Redesigning a nanobody against a melon pentatricopeptide repeat protein

The target is a pentatricopeptide repeat-containing protein from Cucumis melo var. makuwa.

Target sequence: MWVFLLTSKLLRLYTSFGYMEDAHQVFDEIGNHNFSALAWNSLISGYAELGLYVDALALYFQTVEEGVEPDHFTFPRVLKACGGIGSIQTGEAVHRHVVRSGFAGHVFILNALVDMYSKCGSIVRAREVFDQIVYKDIVSWNSMLTGYTPWASL

Starting nanobody, numbered sequentially along the chain: QVQLVESGGGLVQAGGSLRLSCAASGRLFIRYAGGWFRQAPGKEREFVAAIRNSGGTTYYADSVKGRFTISRDNAKNTVYLQMNSLKPEDTAVYYCAAGLIVDRDFSEEIVSYWGQGTQVTVSS

The two are predicted to dock like this:
């Protein structure tokens, strides 16, 4: 347990200084299913904080292919990356994974999906997800508004 | 700074062979899928081949399948394209790319890093 926390903090520190090669090498050398989940989220967060969305997505797809299961905290970060690069293709792939994993009922994941589709320019898909939200919150409405003003989401 | 540098292009007679190389800085092809696109004069850039960063699975356009082979050397952080049985219609600028494979597709939309391109000319 302490090795995971220390590794996660070390990875965050390296990513904040832009030492991404060193940070990711540490993650790769751990190379372990159970022990990499916490480090995985930290590395994705580090990439996302730096605006390196493709790096975050590359890690996501590689790790999922290696059999590391995402949790409900991973999906919003990955969806933010999809929206950040404007890739409907990656966004739809992540959306299908959300459904397969049983997380499609969580409002914060639905909000992230609405925001992602809005930023990718698919207002029809954004609205379809938005209509699935039973108890819409302010984030729900703001995410849908992004779809009507795509130029403002810079 | 990430850079992709192609080499190995040139002039070759139809039926001949060329081997393209794409060297990357850092650990790019360990973490990203590698691939090749090409653009003939007056045409849109088209997918040629891709290789996953893990597992080594490869993908090819129908027009090159059986003639071209993509491979990689992670120790050198380099991706290769072996082009055999070259035809005049293979004449193009060949671009190395690093990006994502999603649903077995390596589209231009999800390419993050491009090389400058190398000319391949196949004379009849």
């Amino acid at each position: 347990m302490w090795v995971f926390l220390l590794t996660s903090k070390l990875l965050r520190l390296y990513t904040s200084f832009g030492y991404m090669e060193d940070a990711h090498q540490v993650f790769d050398e751990i190379g372990n299913h159970n022990f990499s989940a916490l480090a995985w989220n930290s590395l994705i967060s580090g990439y996302a904080e730096l605006g390196l969305y493709v790096d975050a997505l590359a890690l996501y797809f590689q790790t999922v292919e290696e059999g590391v299961e995402p949790d409900h905290f991973t999906f919003p970060r990955v969806l933010k990356a999809c929206g950040g690069i404007g890739s409907i293709q990656t966004g739809e792939a992540v959306h299908r994974h959300v459904v397969r994993s049983g997380f499609a009922g969580h409002v914060f994941i639905l909000n992230a999906l609405v925001d992602m589709y809005s930023k990718c320019g698919s207002i029809v898909r954004a609205r379809e997800v938005f209509d699935q939200i039973v108890y819409k919150d302010i984030v729900s409405w703001n995410s849908m508004l992004t779809g009507y003003t795509p130029w403002a989401s810079l | 700074q990430v850079q992709l540098v192609e080499s190995g292009g040139g002039l070759v007679q139809a039926g001949g062979s060329l081997r393209l190389s794409c060297a990357a800085s850092g650990r790019l092809f360990i973490r990203y899928a590698g691939g090749w696109f090409r653009q003939a004069p007056g045409k849109e850039r088209e997918f040629v081949a891709a290789i996953r960063n893990s597992g080594g699975t490869t993908y090819y356009a129908d027009s090159v399948k059986g003639r071209f082979t993509i491979s990689r050397d992670n120790a050198k952080n380099t991706v290769y394209l072996q082009m055999n049985s070259l035809k005049p219609e293979d004449t193009a600028v060949y671009y190395c790319a690093a990006g994502l494979i999603v649903d077995r597709d390596f589209s231009e939309e999800i390419v993050s890093y491009w090389g400058q391109g190398t000319q391949v000319t196949v004379s009849s």

All structures and binding changes here are computed predictions rather than measurements.

1. After R52Y and L100D, the binder likely binds far more loosely than the starting nanobody, which remains the template. There, Arg52 in CDR2 forms a salt bridge with the target's Glu65, and Leu100 in CDR3 rests against the target's Leu57 and Ala58. The variant has no reliable pose, but losing a charge pair and bringing a carboxylate to a hydrophobic patch could both be costly.

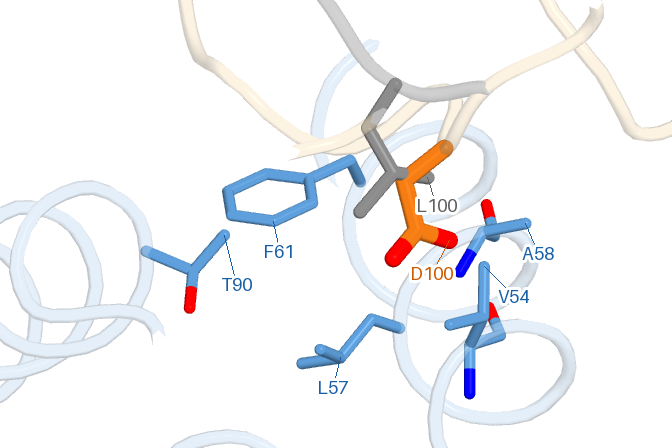
L100D laid onto the template's pose near target Leu57, Ala58 and Phe61, with the old side chain gray, the new one orange and target residues blue. Throughout, dashed lines are the polar contacts of just the one model drawn; some don't hold up in repeat predictions, and the text doesn't count them.

2. For G26N with R31N, the predicted change in binding is a large decrease. In CDR1, Gly26 has no stable contact, whereas Arg31 forms salt bridges with the target's Glu21 and Asp28 and lies against its His24. Short, neutral asparagine cannot make those bridges, a plausible cause, although the replacements are not separated and the new pose is uncertain.

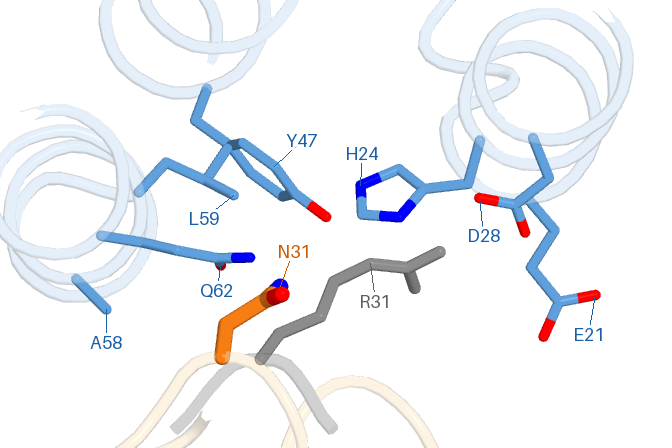
R31N with target Glu21, His24 and Asp28.

3. With V102T, modelled binding holds about steady, and the template keeps valine. Val102 touches the target's Phe61, Gln89 and Thr90, with a backbone hydrogen bond to Gln89. Threonine keeps Phe61 and Thr90 but trades Gln89 for Ala93, so its similar branched shape may be enough. Elsewhere, binder Arg27 gains a salt bridge to target Asp28, while binder Arg104 approaches the target's like-charged Arg96.

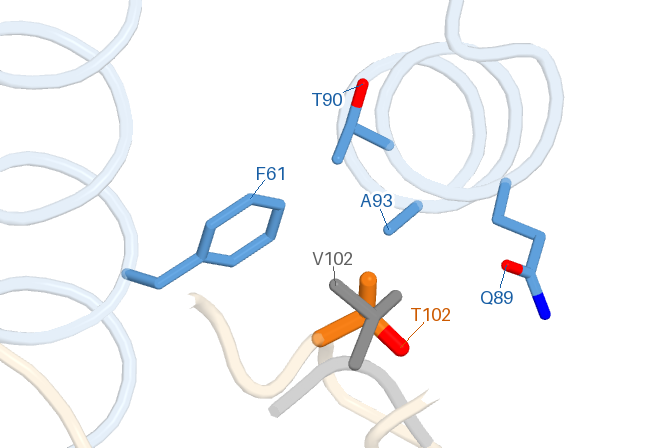
V102T among target Phe61, Gln89, Thr90 and Ala93.

4. After L100I, the predicted affinity is higher, and this design becomes the template. Isoleucine keeps leucine's contacts with the target's Leu57 and Ala58 and also reaches Phe61. Moving the side chain's branch seems to improve the hydrophobic fit, even though binder Tyr32 loses touch with target Val54 and binder Asp105 loses its hydrogen bond to target Gln89.

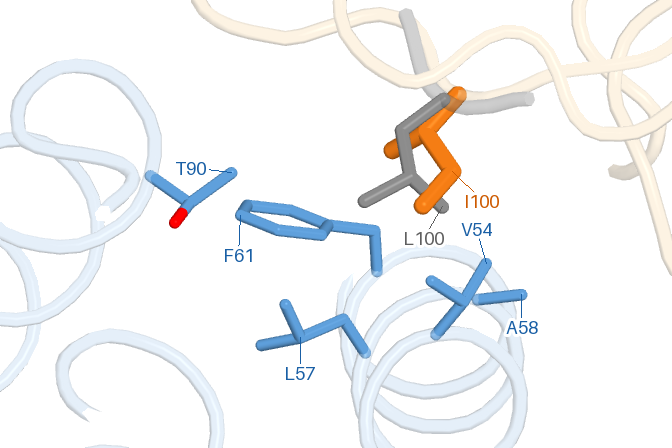
L100I beside target Leu57, Ala58 and Phe61.

5. With R31P present, computed binding appears greatly diminished. Proline still meets the target's His24 and adds Leu59, but the salt bridges to Glu21 and Asp28 vanish, and its ring may also constrain the loop. New hydrogen bonds from binder Asn53 and Ser54 to target Gln62 and Glu65, respectively, apparently cannot compensate.

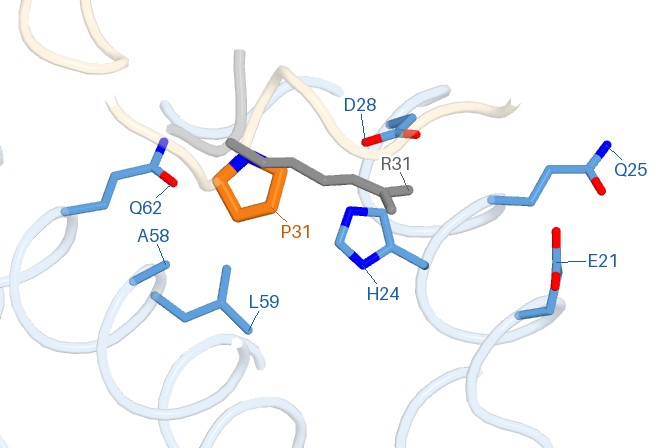
R31P with target Glu21, His24, Asp28 and Leu59.

6. With R31L, I100D and V102L, engagement with the target is expected to fade sharply. No dependable pose emerges, so only the old contacts offer clues. Leu31 lacks the charge that pairs with the target's Glu21 and Asp28, Asp100 puts a charge where isoleucine meets hydrophobic side chains, and Leu102 adds bulk beside the target's Phe61. Any of these could contribute.

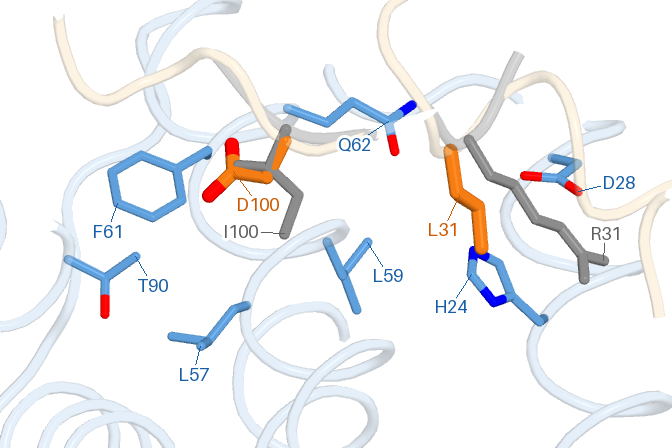
R31L and I100D laid onto the template's pose near target His24, Asp28, Leu57 and Phe61.

7. After S107E and S112H, the binder is predicted to bind tighter, and both replacements join the template. Ser112 only grazes the target's Val54, while the larger histidine settles against it and hydrogen-bonds to neighboring Asp55. Glu107 gives up serine's hydrogen bond to target Gln89 and finds no lasting partner. The contacts point toward His112, but neither replacement is tested alone.

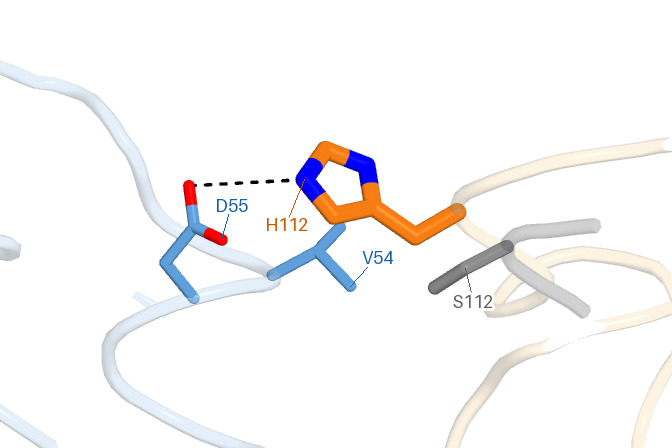
S112H beside target Val54 and Asp55.

8. For R27K, L28I and I110L, the computed change in binding is an increase, so all three carry forward. In CDR3, Leu110 lies against the target's Thr90, where isoleucine meets its Ile85. In CDR1, Lys27 only brushes target Gln25 and Asp28, a lighter touch than arginine's on Asp28, and position 28 has no steady contact either way. These small shifts do not clearly explain the gain.

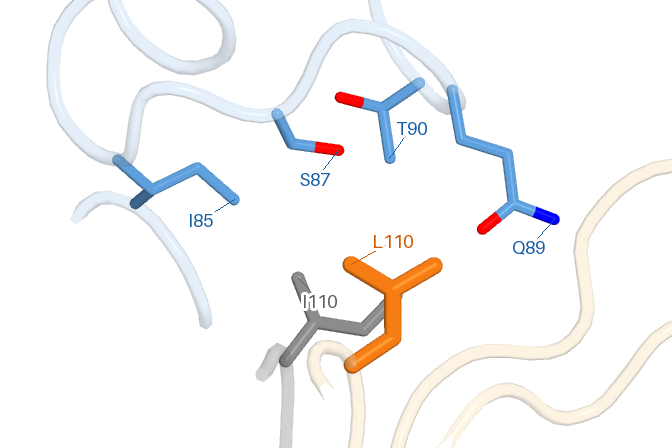
I110L near target Ile85, Ser87, Gln89 and Thr90.

9. With R31Y, V111F and H112A, modelled binding deteriorates versus the template. Tyr31 exchanges arginine's salt bridges for contacts with the target's Trp40, Leu59 and Gln62. Position 111 still has no stable partner, and Ala112 keeps touching target Val54. Binder Arg52 and Leu110 also lose their packing against target Glu65 and Thr90, suggesting a wider disturbance.

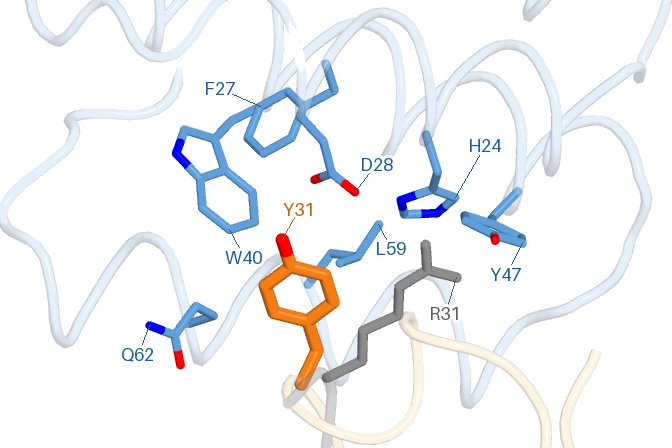
R31Y with target Asp28, Trp40, Leu59 and Gln62.

10. After R31Y and E109K, the expected affinity is lower. Tyrosine nestles among the target's His24, Trp40, Leu59 and Gln62, again without the salt bridges. Lys109 merely skims target Gln89, replacing a glutamate with no steady contact. Binder Ile28 and Tyr32 pick up interactions, but suspicion falls on the tyrosine shared with the previous design.

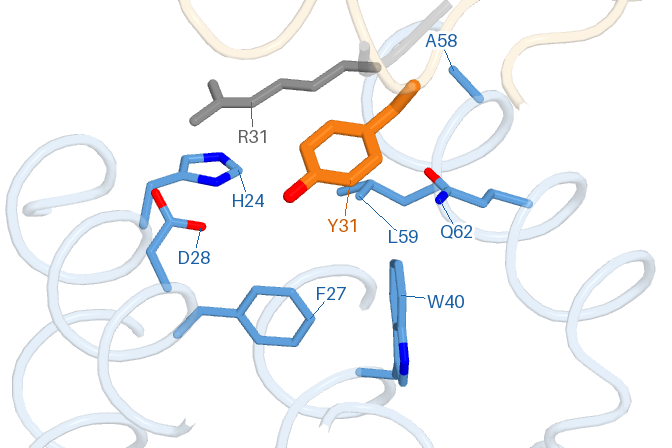
R31Y among target His24, Trp40, Leu59 and Gln62.

11. With R31Y alone, predicted binding appears diminished, so this replacement is enough to cause a loss. The ring contacts the target's His24, Trp40 and Leu59, while the salt bridges disappear, as does the hydrogen bond from binder Ser54 to target Glu66. Aromatic packing seems an incomplete substitute for a positive charge beside the target's Glu21 and Asp28.

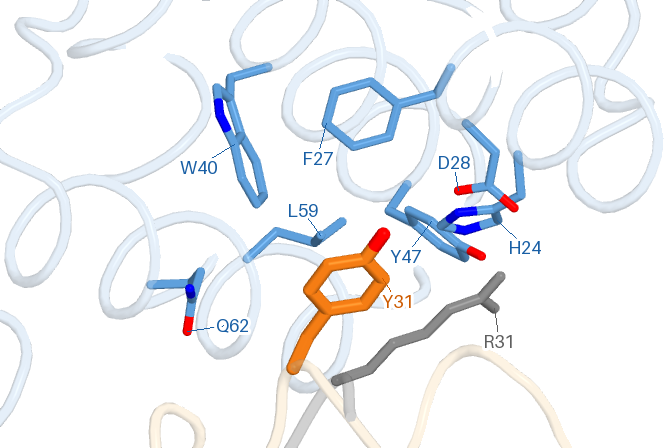
R31Y near target His24, Asp28, Trp40 and Leu59.

12. With R52L and D103A, the binder's modelled engagement with the target fades. Leu52 still leans on the target's Glu65 but cannot pair with its charge, and Ala103 hardly reaches the target's Arg96, aspartate's salt-bridge partner. Charge pairing probably matters at one or both sites, though their shares cannot be separated.

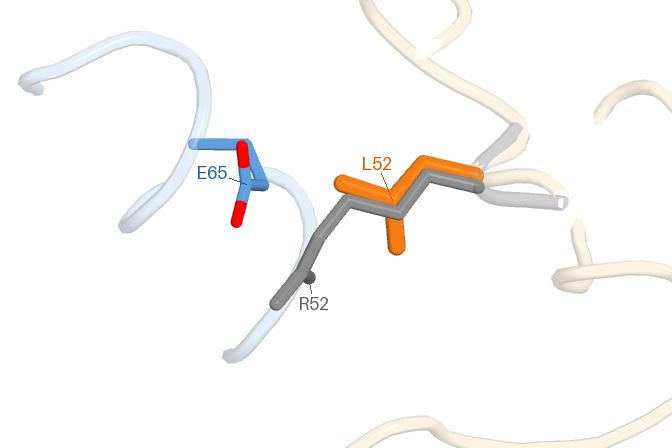
R52L beside target Glu65.

13. After I30L and D105Y, the binder is predicted to bind much as before, and the template stands. Leu30 rests on the target's Asp28, in place of isoleucine's glancing contact with its Gln62. Position 105 only skirts target Gln89, whether aspartate or tyrosine. Both positions seem peripheral enough to tolerate these replacements.

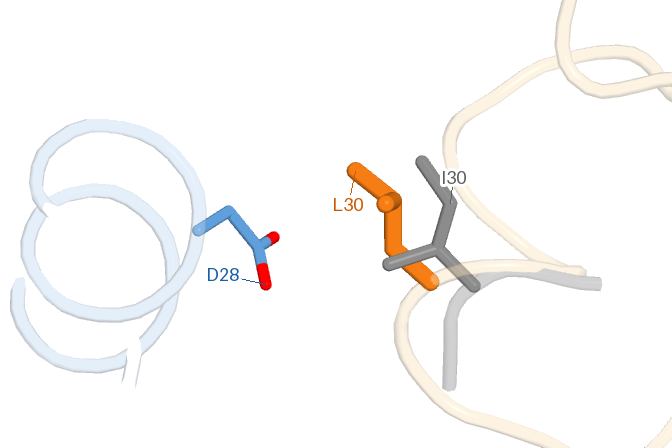
I30L beside target Asp28.

14. For Y32F with H112A, the prediction is a large decrease in binding. Phe32 sits against the target's Val54, Asp55 and Ala58 but lacks the hydroxyl that lets tyrosine hydrogen-bond to Asp55. Ala112 still meets Val54 with a much smaller side chain, and binder Ser54 loses its bond to target Glu66. The missing hydroxyl is a plausible cause, though removing histidine may contribute.

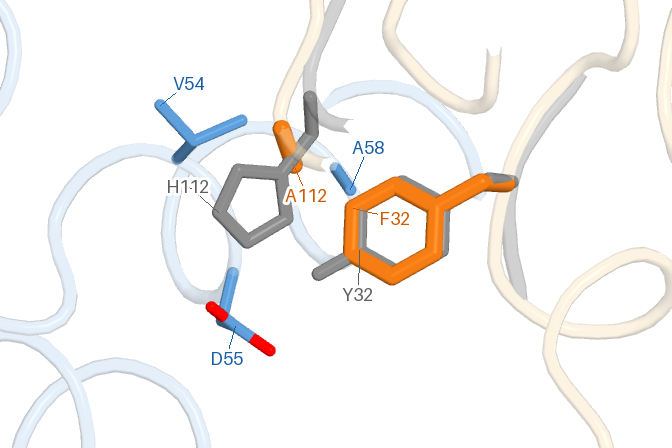
Y32F and H112A with target Val54, Asp55 and Ala58.

15. With R31I, I100L and D105G, computed binding deteriorates steeply versus the template. Ile31 retains the target's His24 but neither salt bridge, Leu100 gives up target Phe61, and Gly105 loses a faint contact with target Gln89. The drop probably combines the missing charge at position 31 with the reversal of the earlier gain at position 100, although neither is isolated here.

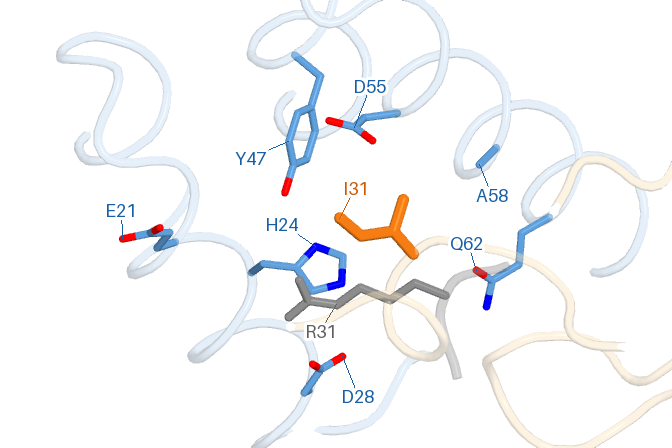
R31I with target Glu21, His24 and Asp28.

The best overall is design 8, which carries R27K, L28I, L100I, S107E, I110L and S112H. It is predicted to bind far better than the starting nanobody, with moderate confidence in the modelled interface.

Final sequence: QVQLVESGGGLVQAGGSLRLSCAASGKIFIRYAGGWFRQAPGKEREFVAAIRNSGGTTYYADSVKGRFTISRDNAKNTVYLQMNSLKPEDTAVYYCAAGIIVDRDFEEELVHYWGQGTQVTVSS

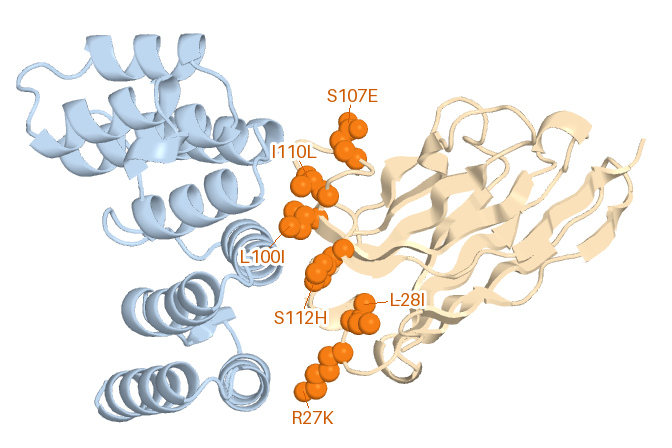
The whole final complex, with the target pale blue, the binder pale orange and side chains that differ from the start as orange spheres.

Against this target, the predictions favor a hydrophobic CDR3 patch supported by matched charges. Isoleucine suits position 100 better than leucine, reaching the target's Leu57, Ala58 and Phe61, while valine or threonine serves at 102. Arg31 pairs with target Glu21 and Asp28, and every design that replaces it fares worse. Arg52 opposite target Glu65, Asp103 opposite target Arg96 and the Tyr32 hydroxyl at target Asp55 also look worth keeping, as do Leu110 on target Thr90 and His112 on target Val54, though that evidence comes from combined replacements. The predictions disfavor designs that put aspartate at position 100 or give up these salt bridges and the tyrosine's hydrogen bond for packing alone.